The target is a Rpn family recombination-promoting nuclease/putative transposase from the Klebsiella/Raoultella group, possibly a single domain of it: DDELRASHSDILYSLQTQAGEGYIYLLIEHQSSADRHMAFRLMRYAIAAMQRHLDKGHTQLPLVIPLLFYHGRVSPWPYPMCWLAGFADPDIARRIYGEDFPLINITSTP

The starting binder is an antibody Fv: VH: EVQLQESGPSLVKPSQTLSLTCSVTGDSITFDFRSWIRKFPGNKLEYMGYILLGIITNYHPSLKSRISITRDTSKNQHYLQLSSVTTEDTATYYCANHLIPYWGEGTLVTVSA VL: DIVLTQSPATLSVTPGDSVSLSCRASQSVKIFFHWYQQKSHESPRLLIKYATTLDSGIPSRFSGSGSGTDFTLSINSVETEDFGMYFCQQSSIETSTFGGGTKLEIK

Folding the sequences together gives this model.
Amino acid sequence: DDELRASHSDILYSLQTQAGEGYIYLLIEHQSSADRHMAFRLMRYAIAAMQRHLDKGHTQLPLVIPLLFYHGRVSPWPYPMCWLAGFADPDIARRIYGEDFPLINITSTP
Amino acid sequence: EVQLQESGPSLVKPSQTLSLTCSVTGDSITFDFRSWIRKFPGNKLEYMGYILLGIITNYHPSLKSRISITRDTSKNQHYLQLSSVTTEDTATYYCANHLIPYWGEGTLVTVSA
Amino acid sequence: DIVLTQSPATLSVTPGDSVSLSCRASQSVKIFFHWYQQKSHESPRLLIKYATTLDSGIPSRFSGSGSGTDFTLSINSVETEDFGMYFCQQSSIETSTFGGGTKLEIK
Repeated sequence: DDELRASHSDILYSLQTQAGEGYIYLLIEHQSSADRHMAFRLMRYAIAAMQRHLDKGHTQLPLVIPLLFYHGRVSPWPYPMCWLAGFADPDIARRIYGEDFPLINITSTP
Repeated sequence: EVQLQESGPSLVKPSQTLSLTCSVTGDSITFDFRSWIRKFPGNKLEYMGYILLGIITNYHPSLKSRISITRDTSKNQHYLQLSSVTTEDTATYYCANHLIPYWGEGTLVTVSA
Repeated sequence: DIVLTQSPATLSVTPGDSVSLSCRASQSVKIFFHWYQQKSHESPRLLIKYATTLDSGIPSRFSGSGSGTDFTLSINSVETEDFGMYFCQQSSIETSTFGGGTKLEIK
């Protein structure tokens, strides 16, 4: 059964960049089927790493470089590696998540 | 098919800077690890270091003061500079990818007065 | 640094024998582990990548096994062209190192 032999592992590496401490998040997928939402999964893990960095008391978000090393059963890789492409309307998603979120500030409005 | 080809001078004088170019065809170098390896006379191999994304470098500790690895994604090339060479830097130099184990054919560089 | 210790240093065999070469890493290297053959006056030839994957064009008598820290290259029924040096390599994100080699020679 191919599913019983599939494996993955993840590794978070710390590094120093010109902008301060950052990370490489390496996900290794071996003998597995392709996950259509892999980019979202990588984004979720990158955000978790950013949060852990802030929890240590840092005041700025760190760069986290998600890296997929894939040696699985499907070749070439069949899905987009941009997480925004996983939305039903990617153009709208880019506007929502890639631009300022709306702020409606009523504390100073009469 | 991905090909890596080293180029540069085959003879360098002591105290000068060794400069080599790796030209890569068949794949983009933008998102991968670009590295250099050398083989000494007597067949000992030494991993010299890599550059990732043009901003993250990792060098062999004995070479840190003398080595620079850089790249130019528009030419799909990466480069080695090794300063203040001595005869002990005589070796065959290979360009490579850090995580995907393919190498160039190598170029012999002799350091001699 | 991650040290790779290859054993034995020299292995003397007769063509047709089956052999195993060992490489032990001082720390876990997951699957970023490779085996190379080097004959006199030649560039290294990749045999096994990612611990177990046979590189294209390499005869099926070669195989790799192991994970983490203990890795083995096996040659089933050595042929005369197999004599030479064998090296292991690891490539973690932070560093890459080579083993000292095992010389496979005719008995």

The site is largely hydrophobic. Its strands present Ile11, Tyr13, Leu15, Ile24, Leu26, Ile28, Ile65, Leu67 and Phe69, while loops supply Thr17, Gln18, Leu63 and His71. Target residues carry no prefix, and binder residues are marked H: for the heavy chain or L: for the light chain, numbered sequentially along each.

All structures and binding changes here are computed, and none is measured at the bench. Each design is made from the best one so far, called the reference, and compared with it.

The first design changes H:Ile56 to Phe and L:Lys30 to Phe. The isoleucine, in CDR-H2, packs against Leu15 and Ile65, and the lysine, in CDR-L1, against Ile11. The variant shows unchanged predicted binding, so neither mutation is kept. H:Phe56 adds Thr17 and Gly22 to its partners, but L:Phe30 trades Ile11 for Ser9 and Ile28, and L:Ile31 loses Ile28. The gains and losses may simply cancel.

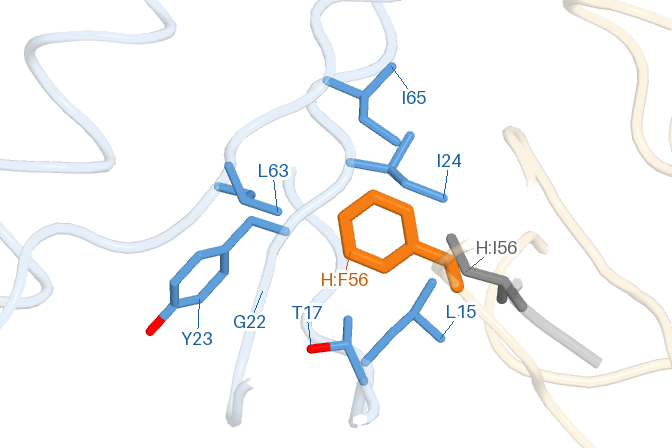
H:Ile56 to Phe near Leu15, Thr17, Gly22 and Ile65, with the old side chain in gray, the new one in orange and target residues in blue. In every panel, a dashed line is a polar contact in that particular model; the text goes by what most predictions agree on, which may be fewer bonds.

Next comes H:Leu99 to Pro, at a CDR-H3 residue that only grazes Phe69. Predicted affinity stands below that of the reference, and the variant has no reliable docked pose. With so little contact to lose, the likelier cause is the loop itself, since proline restricts the backbone and removes an amide hydrogen.

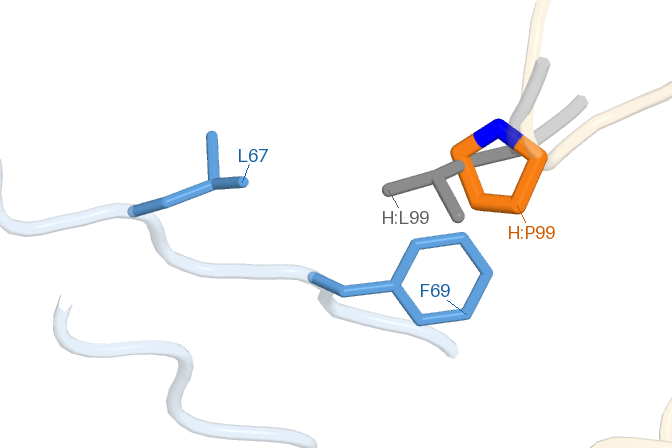
H:Leu99 to Pro, overlaid on the reference pose beside Leu67 and Phe69.

Another design combines H:Ile56 to Ser, H:Leu99 to Phe and L:Phe32 to His. The heavy-chain residues touch Leu15 and Ile65 and, faintly, Phe69, while L:Phe32 lies across Leu26, Ile28 and Phe69. The prediction: a worse binder. Its placement is uncertain, and no mutation can be singled out, though putting serine and histidine against nonpolar surface plausibly costs hydrophobic packing.

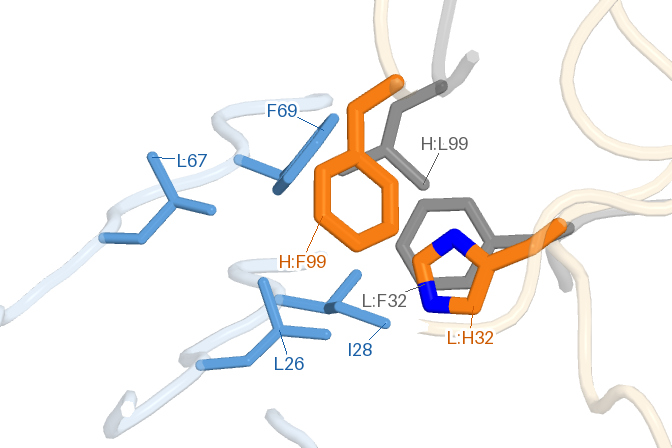
L:Phe32 to His and H:Leu99 to Phe, with Leu26, Ile28, Leu67 and Phe69.

H:Phe33 to Tyr, L:Thr53 to Ser and L:Ile93 to Tyr are then made together. H:Phe33 in CDR-H1 rests on Leu67, L:Thr53 in CDR-L2 brushes His71, and L:Ile93 in CDR-L3 meets Tyr13 and Leu26. The model estimates that the set diminishes binding, and it settles on no clear pose. Either tyrosine might bury an unpaired hydroxyl, and the one replacing isoleucine also needs more room.

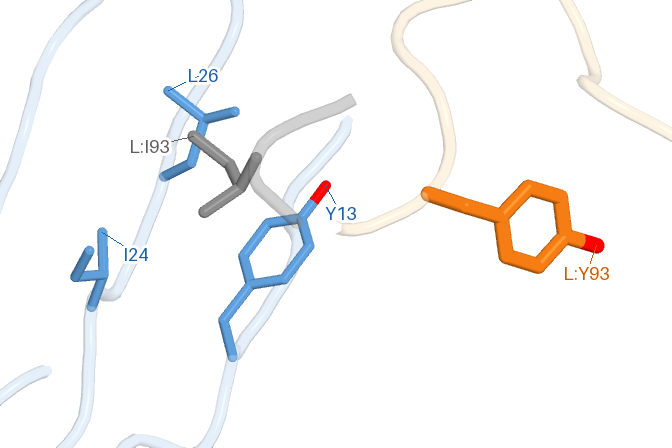
L:Ile93 to Tyr, overlaid on the reference pose near Tyr13, Ile24 and Leu26.

H:Leu99 to Val returns to the residue at the fringe of Phe69. This variant shows poorer predicted binding and cannot be placed with confidence. Valine is still hydrophobic, but it is shorter and branches next to the backbone. Taken with the proline result, this suggests that leucine helps shape CDR-H3, a role its sparse target contact would not reveal.

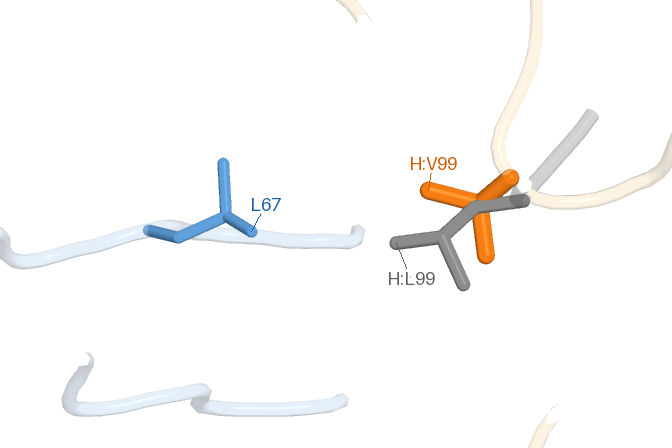
H:Leu99 to Val, overlaid on the reference pose next to Leu67.

H:Phe33 to Leu replaces the ring that rests on Leu67. Computed affinity stands level with that of the reference, which stays as it is. The leucine hardly reaches Leu67, so close aromatic packing at this position appears dispensable.

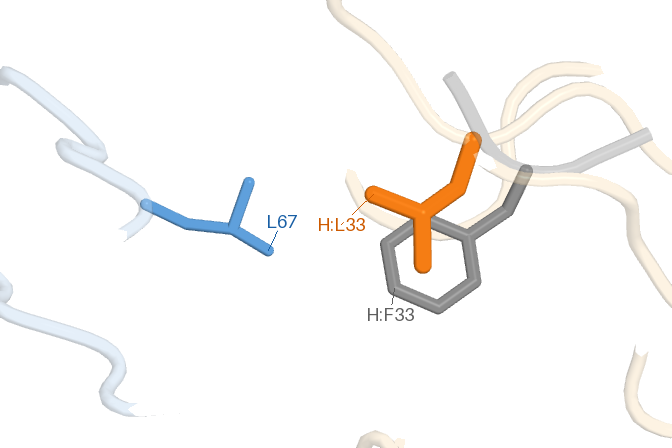
H:Phe33 to Leu, shown with Leu67.

The next pair is H:Ile56 to Trp and L:Tyr50 to Phe, at residues that cover Leu15 and Ile65 and, from CDR-L2, Phe69. The prediction: no change in binding, and neither is adopted. Tryptophan keeps both partners and extends to Thr17 and Leu63, while L:Phe50 stays on Phe69. The tyrosine hydroxyl seems unnecessary, and a wider footprint evidently need not mean a better interface.

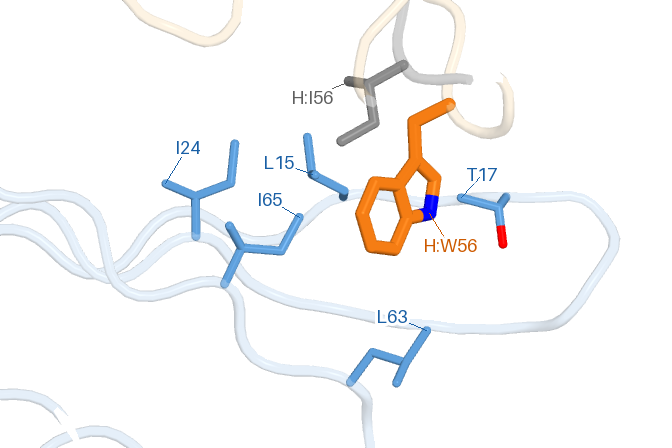
H:Ile56 to Trp among Leu15, Thr17, Leu63 and Ile65.

H:Leu53 to Phe is paired with L:Ile31 to Arg. The leucine sits on Ile65, and the isoleucine against Ile28 and Phe69. The model estimates that the pair weakens binding, with no dependable pose. Burying arginine's charge on a nonpolar patch would be costly, although the bulkier ring near Ile65 could equally be responsible.

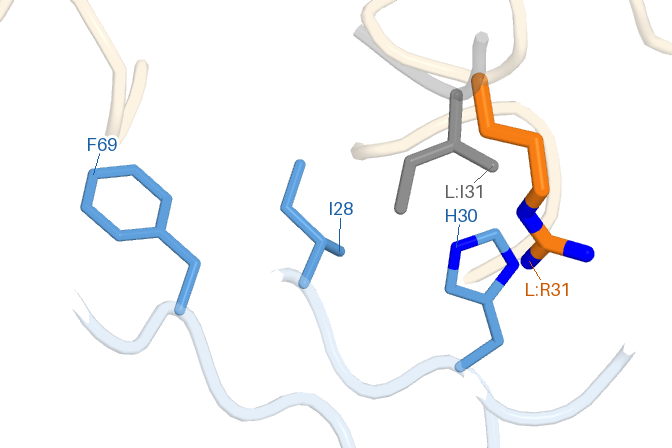
L:Ile31 to Arg, with Ile28, His30 and Phe69.

H:Leu52 to Asn alters a CDR-H2 residue in light contact with Ile24. The variant shows poorer predicted binding, and its docking is uncertain. Asparagine is close to leucine in size, so polarity is the probable problem: its amide gives up water and finds no hydrogen-bond partner in an isoleucine side chain.

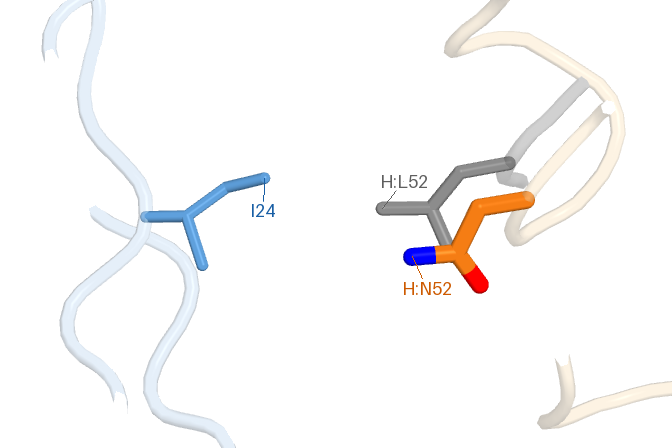
H:Leu52 to Asn, overlaid on the reference pose beside Ile24.

The following design carries H:Ile56 to Val, L:Lys30 to Ile and L:Tyr50 to Leu. The original residues touch Leu15 and Ile65, Ile11, and Phe69, respectively. Predicted affinity stands above that of the reference, and this design takes its place with all three mutations. H:Val56 now meets Leu15 and Thr17, L:Ile30 reaches both Ile11 and Ile28, and L:Leu50 holds Phe69. Elsewhere, H:Ile100 gains Phe69 and L:Ile93 gains Ile24. Compact aliphatic side chains may let the surfaces fit more closely, but the credit belongs to the group.

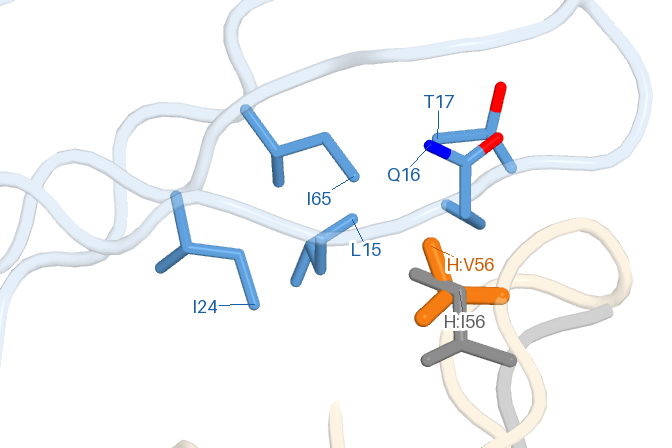
H:Ile56 to Val near Leu15, Thr17, Ile24 and Ile65.

L:Glu94 to Thr changes a CDR-L3 residue that leans on Tyr13. The prediction: no change in binding, so glutamate stays. Threonine makes the same contact, and L:Ile31 picks up Phe69. Neither the charge nor the length of glutamate seems important here.

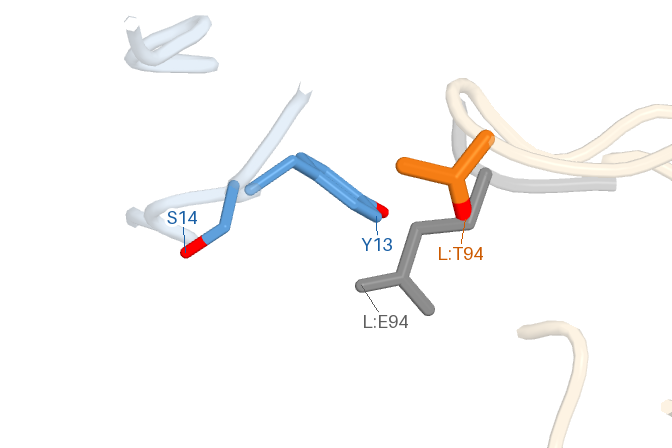
L:Glu94 to Thr beside Tyr13 and Ser14.

H:Ile55 to Phe, H:Val56 to Gln and L:Ser28 to His arrive together. H:Ile55 forms a backbone-to-backbone hydrogen bond with Gln18, H:Val56 packs on Leu15 and Thr17, and L:Ser28 has no lasting target contact. The model estimates that they diminish binding sharply, leaving no credible pose. A ring at H:55 could displace the bonded backbone, and glutamine is a poor match for Leu15, but these effects cannot be separated.

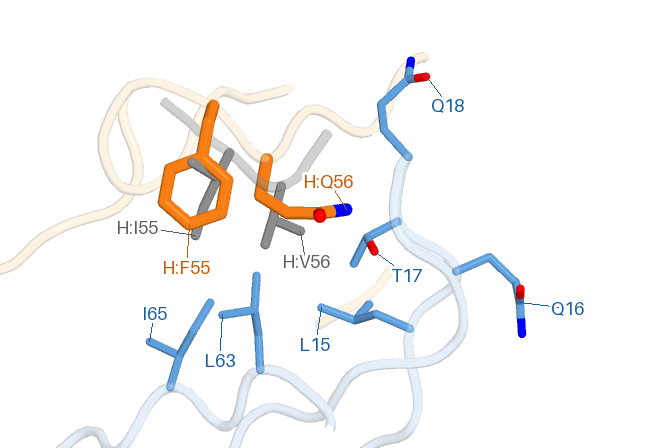
H:Val56 to Gln and H:Ile55 to Phe, with Leu15, Thr17, Gln18 and Ile65.

H:Leu52 to Phe enlarges a residue that, in the current reference, packs against Ile24. The variant shows better predicted binding and becomes the reference. The ring keeps Ile24 and also reaches Ile65, although L:Ile93 loses its own contact with Ile24. This lone mutation, set beside the asparagine result, suggests that the position wants nonpolar bulk bridging the two target isoleucines.

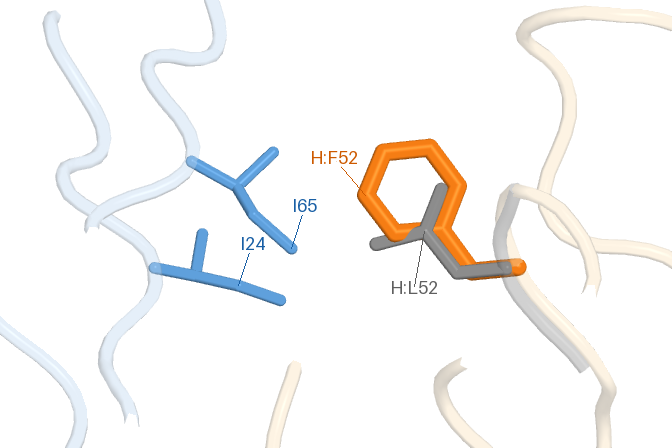
H:Leu52 to Phe, with Ile24 and Ile65.

The next design makes H:Leu53 to Ser, H:Val56 to Ile and L:Phe32 to Leu. These residues cover Ile65, Leu15, and the patch of Leu26, Ile28 and Phe69, respectively. Computed affinity stands far below that of the reference, with no trustworthy pose. Isoleucine at H:56 merely restores the starting residue, so suspicion falls more on the two mutations that remove hydrophobic surface, though neither is tested alone.

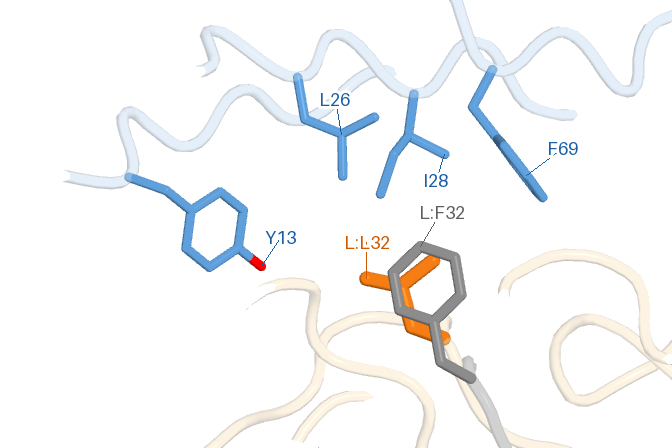
L:Phe32 to Leu among Tyr13, Leu26, Ile28 and Phe69.

H:Gly54 to Thr, H:Ile55 to Leu and H:Leu99 to Ile follow. The backbones of H:Gly54 and H:Ile55 both hydrogen-bond to Gln18, H:Ile55 also packs against it, and H:Leu99 skims Leu67. The prediction: a much worse binder. The pose is unresolved. Glycine allows backbone angles that threonine resists, so the turn facing Gln18 may be distorted. Isoleucine at H:99 also repeats valine's branching near the backbone.

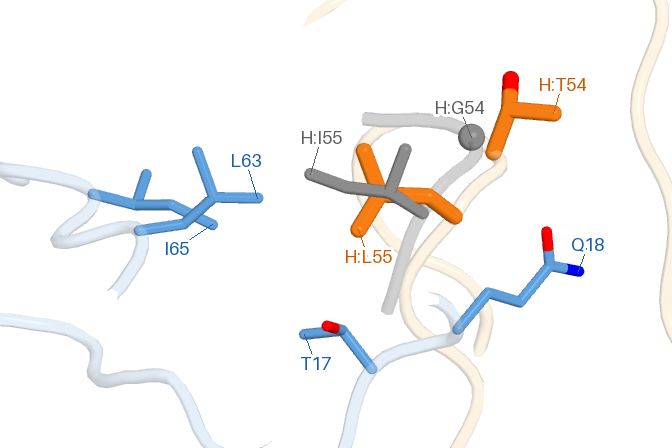
H:Ile55 to Leu and H:Gly54 to Thr near Thr17, Gln18, Leu63 and Ile65.

H:Val56 to Phe and L:Ile30 to Phe replace residues touching Leu15 and Ile11. The model estimates that the pair greatly diminishes binding, and it finds no convincing pose. The same two phenylalanines are neutral in the first design, but here they displace different residues and have H:Phe52 and L:Leu50 for company. Crowding between the CDR-H2 rings is one possibility, though no contacts are available to confirm it.

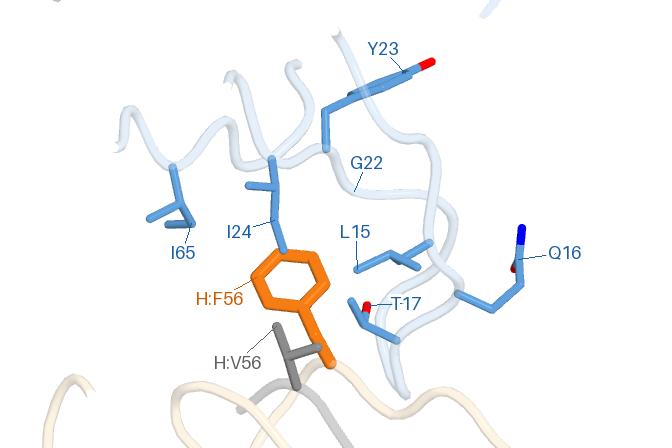
H:Val56 to Phe, with Leu15, Thr17, Ile24 and Ile65.

H:Phe33 to Leu now appears alongside L:Ser92 to Asp. The phenylalanine packs on Ile24 and Leu67, while the CDR-L3 serine makes no consistent contact. The variant shows better predicted binding, and both mutations pass into a new reference. H:Leu33 only grazes Leu67, but L:Asp92 packs against Tyr13 and hydrogen-bonds to it. L:Ile31 also gains Ile28 and Phe69, and L:Leu50 gains His71. The leucine's earlier neutrality points toward the aspartate, although that comparison uses a different background and does not settle the credit.

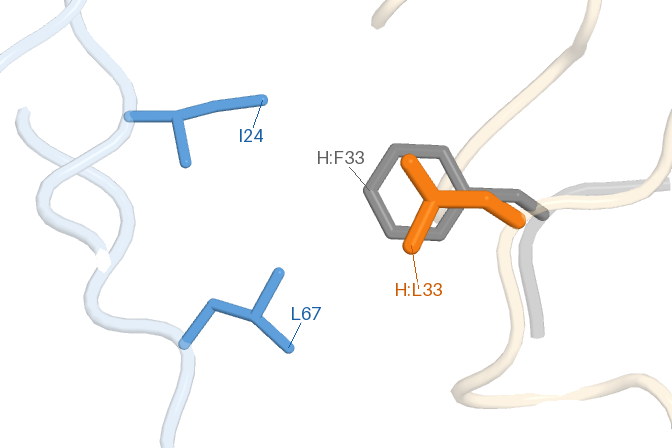
H:Phe33 to Leu, with Ile24 and Leu67.

Another design combines H:Leu33 to Phe, H:Tyr50 to Ile and H:Ile55 to Asp. The first two residues lightly touch Leu67 and Ile24, respectively, while H:Ile55 packs on Gln18 and Ile65 and keeps its backbone bond to Gln18. Predicted affinity stands far below that of the reference, and the pose is uncertain. Aspartate could make the same backbone bond in principle, but it puts a charge beside Ile65. That is a plausible cause, though the other mutations may contribute.

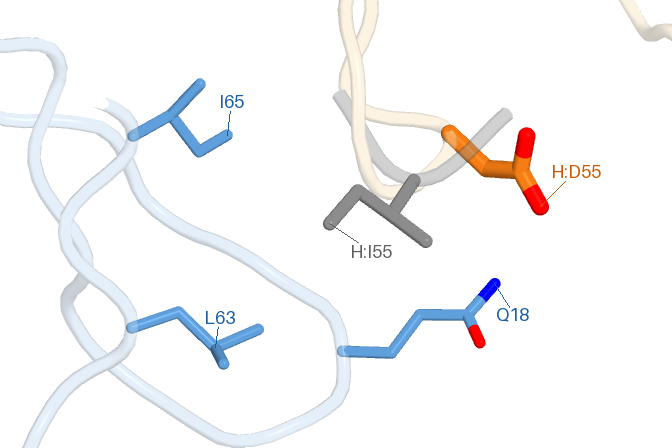
H:Ile55 to Asp near Gln18, Leu63 and Ile65.

The best design overall therefore carries H:Phe33 to Leu, H:Leu52 to Phe, H:Ile56 to Val, L:Lys30 to Ile, L:Tyr50 to Leu and L:Ser92 to Asp. It is predicted to bind far better than the starting Fv, with moderate confidence in the modelled interface.

Its sequence is: VH: EVQLQESGPSLVKPSQTLSLTCSVTGDSITFDLRSWIRKFPGNKLEYMGYIFLGIVTNYHPSLKSRISITRDTSKNQHYLQLSSVTTEDTATYYCANHLIPYWGEGTLVTVSA VL: DIVLTQSPATLSVTPGDSVSLSCRASQSVIIFFHWYQQKSHESPRLLIKLATTLDSGIPSRFSGSGSGTDFTLSINSVETEDFGMYFCQQSDIETSTFGGGTKLEIK

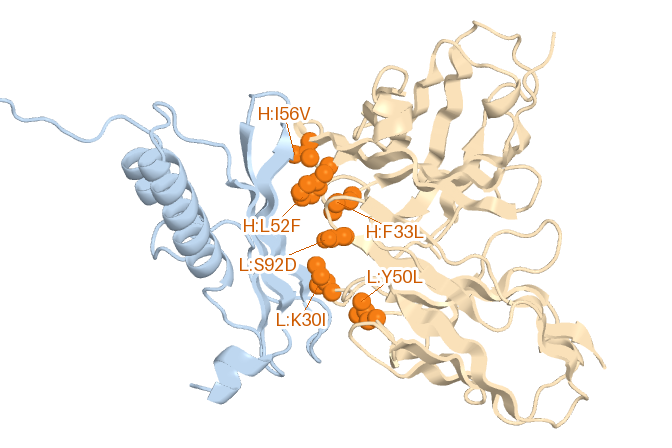
The whole final complex, with the target in pale blue, the binder in pale orange and side chains that differ from the start as orange spheres.

For this target, the predictions favor well-fitted hydrophobic cover over the strands, with hydrogen bonds at the edges. In CDR-H2, that means an aromatic H:Phe52 spanning Ile24 and Ile65, aliphatic H:Leu53 and H:Ile55 on Ile65, and a compact H:Val56 on Leu15 and Thr17. The H:Gly54 and H:Ile55 turn that bonds to Gln18 is best preserved. Across the site, L:Phe32 covers Leu26 and Phe69, aliphatic L:Ile31, L:Leu50 and H:Ile100 surround Phe69, and L:Ile30 meets Ile11. At Tyr13, the favored arrangement pairs a hydrogen-bonding L:Asp92 with a nonpolar L:Ile93, while L:94 accepts either glutamate or threonine.

The predictions disfavor polar or charged side chains on the hydrophobic strands, most clearly at H:52, and paired phenylalanines at H:56 and L:30 in the improved binder. They also favor leaving H:Leu99 alone, despite how little of the target it touches. The advice at H:52 and H:99 rests on single mutations, while most of the remainder is inferred from combinations and is less certain.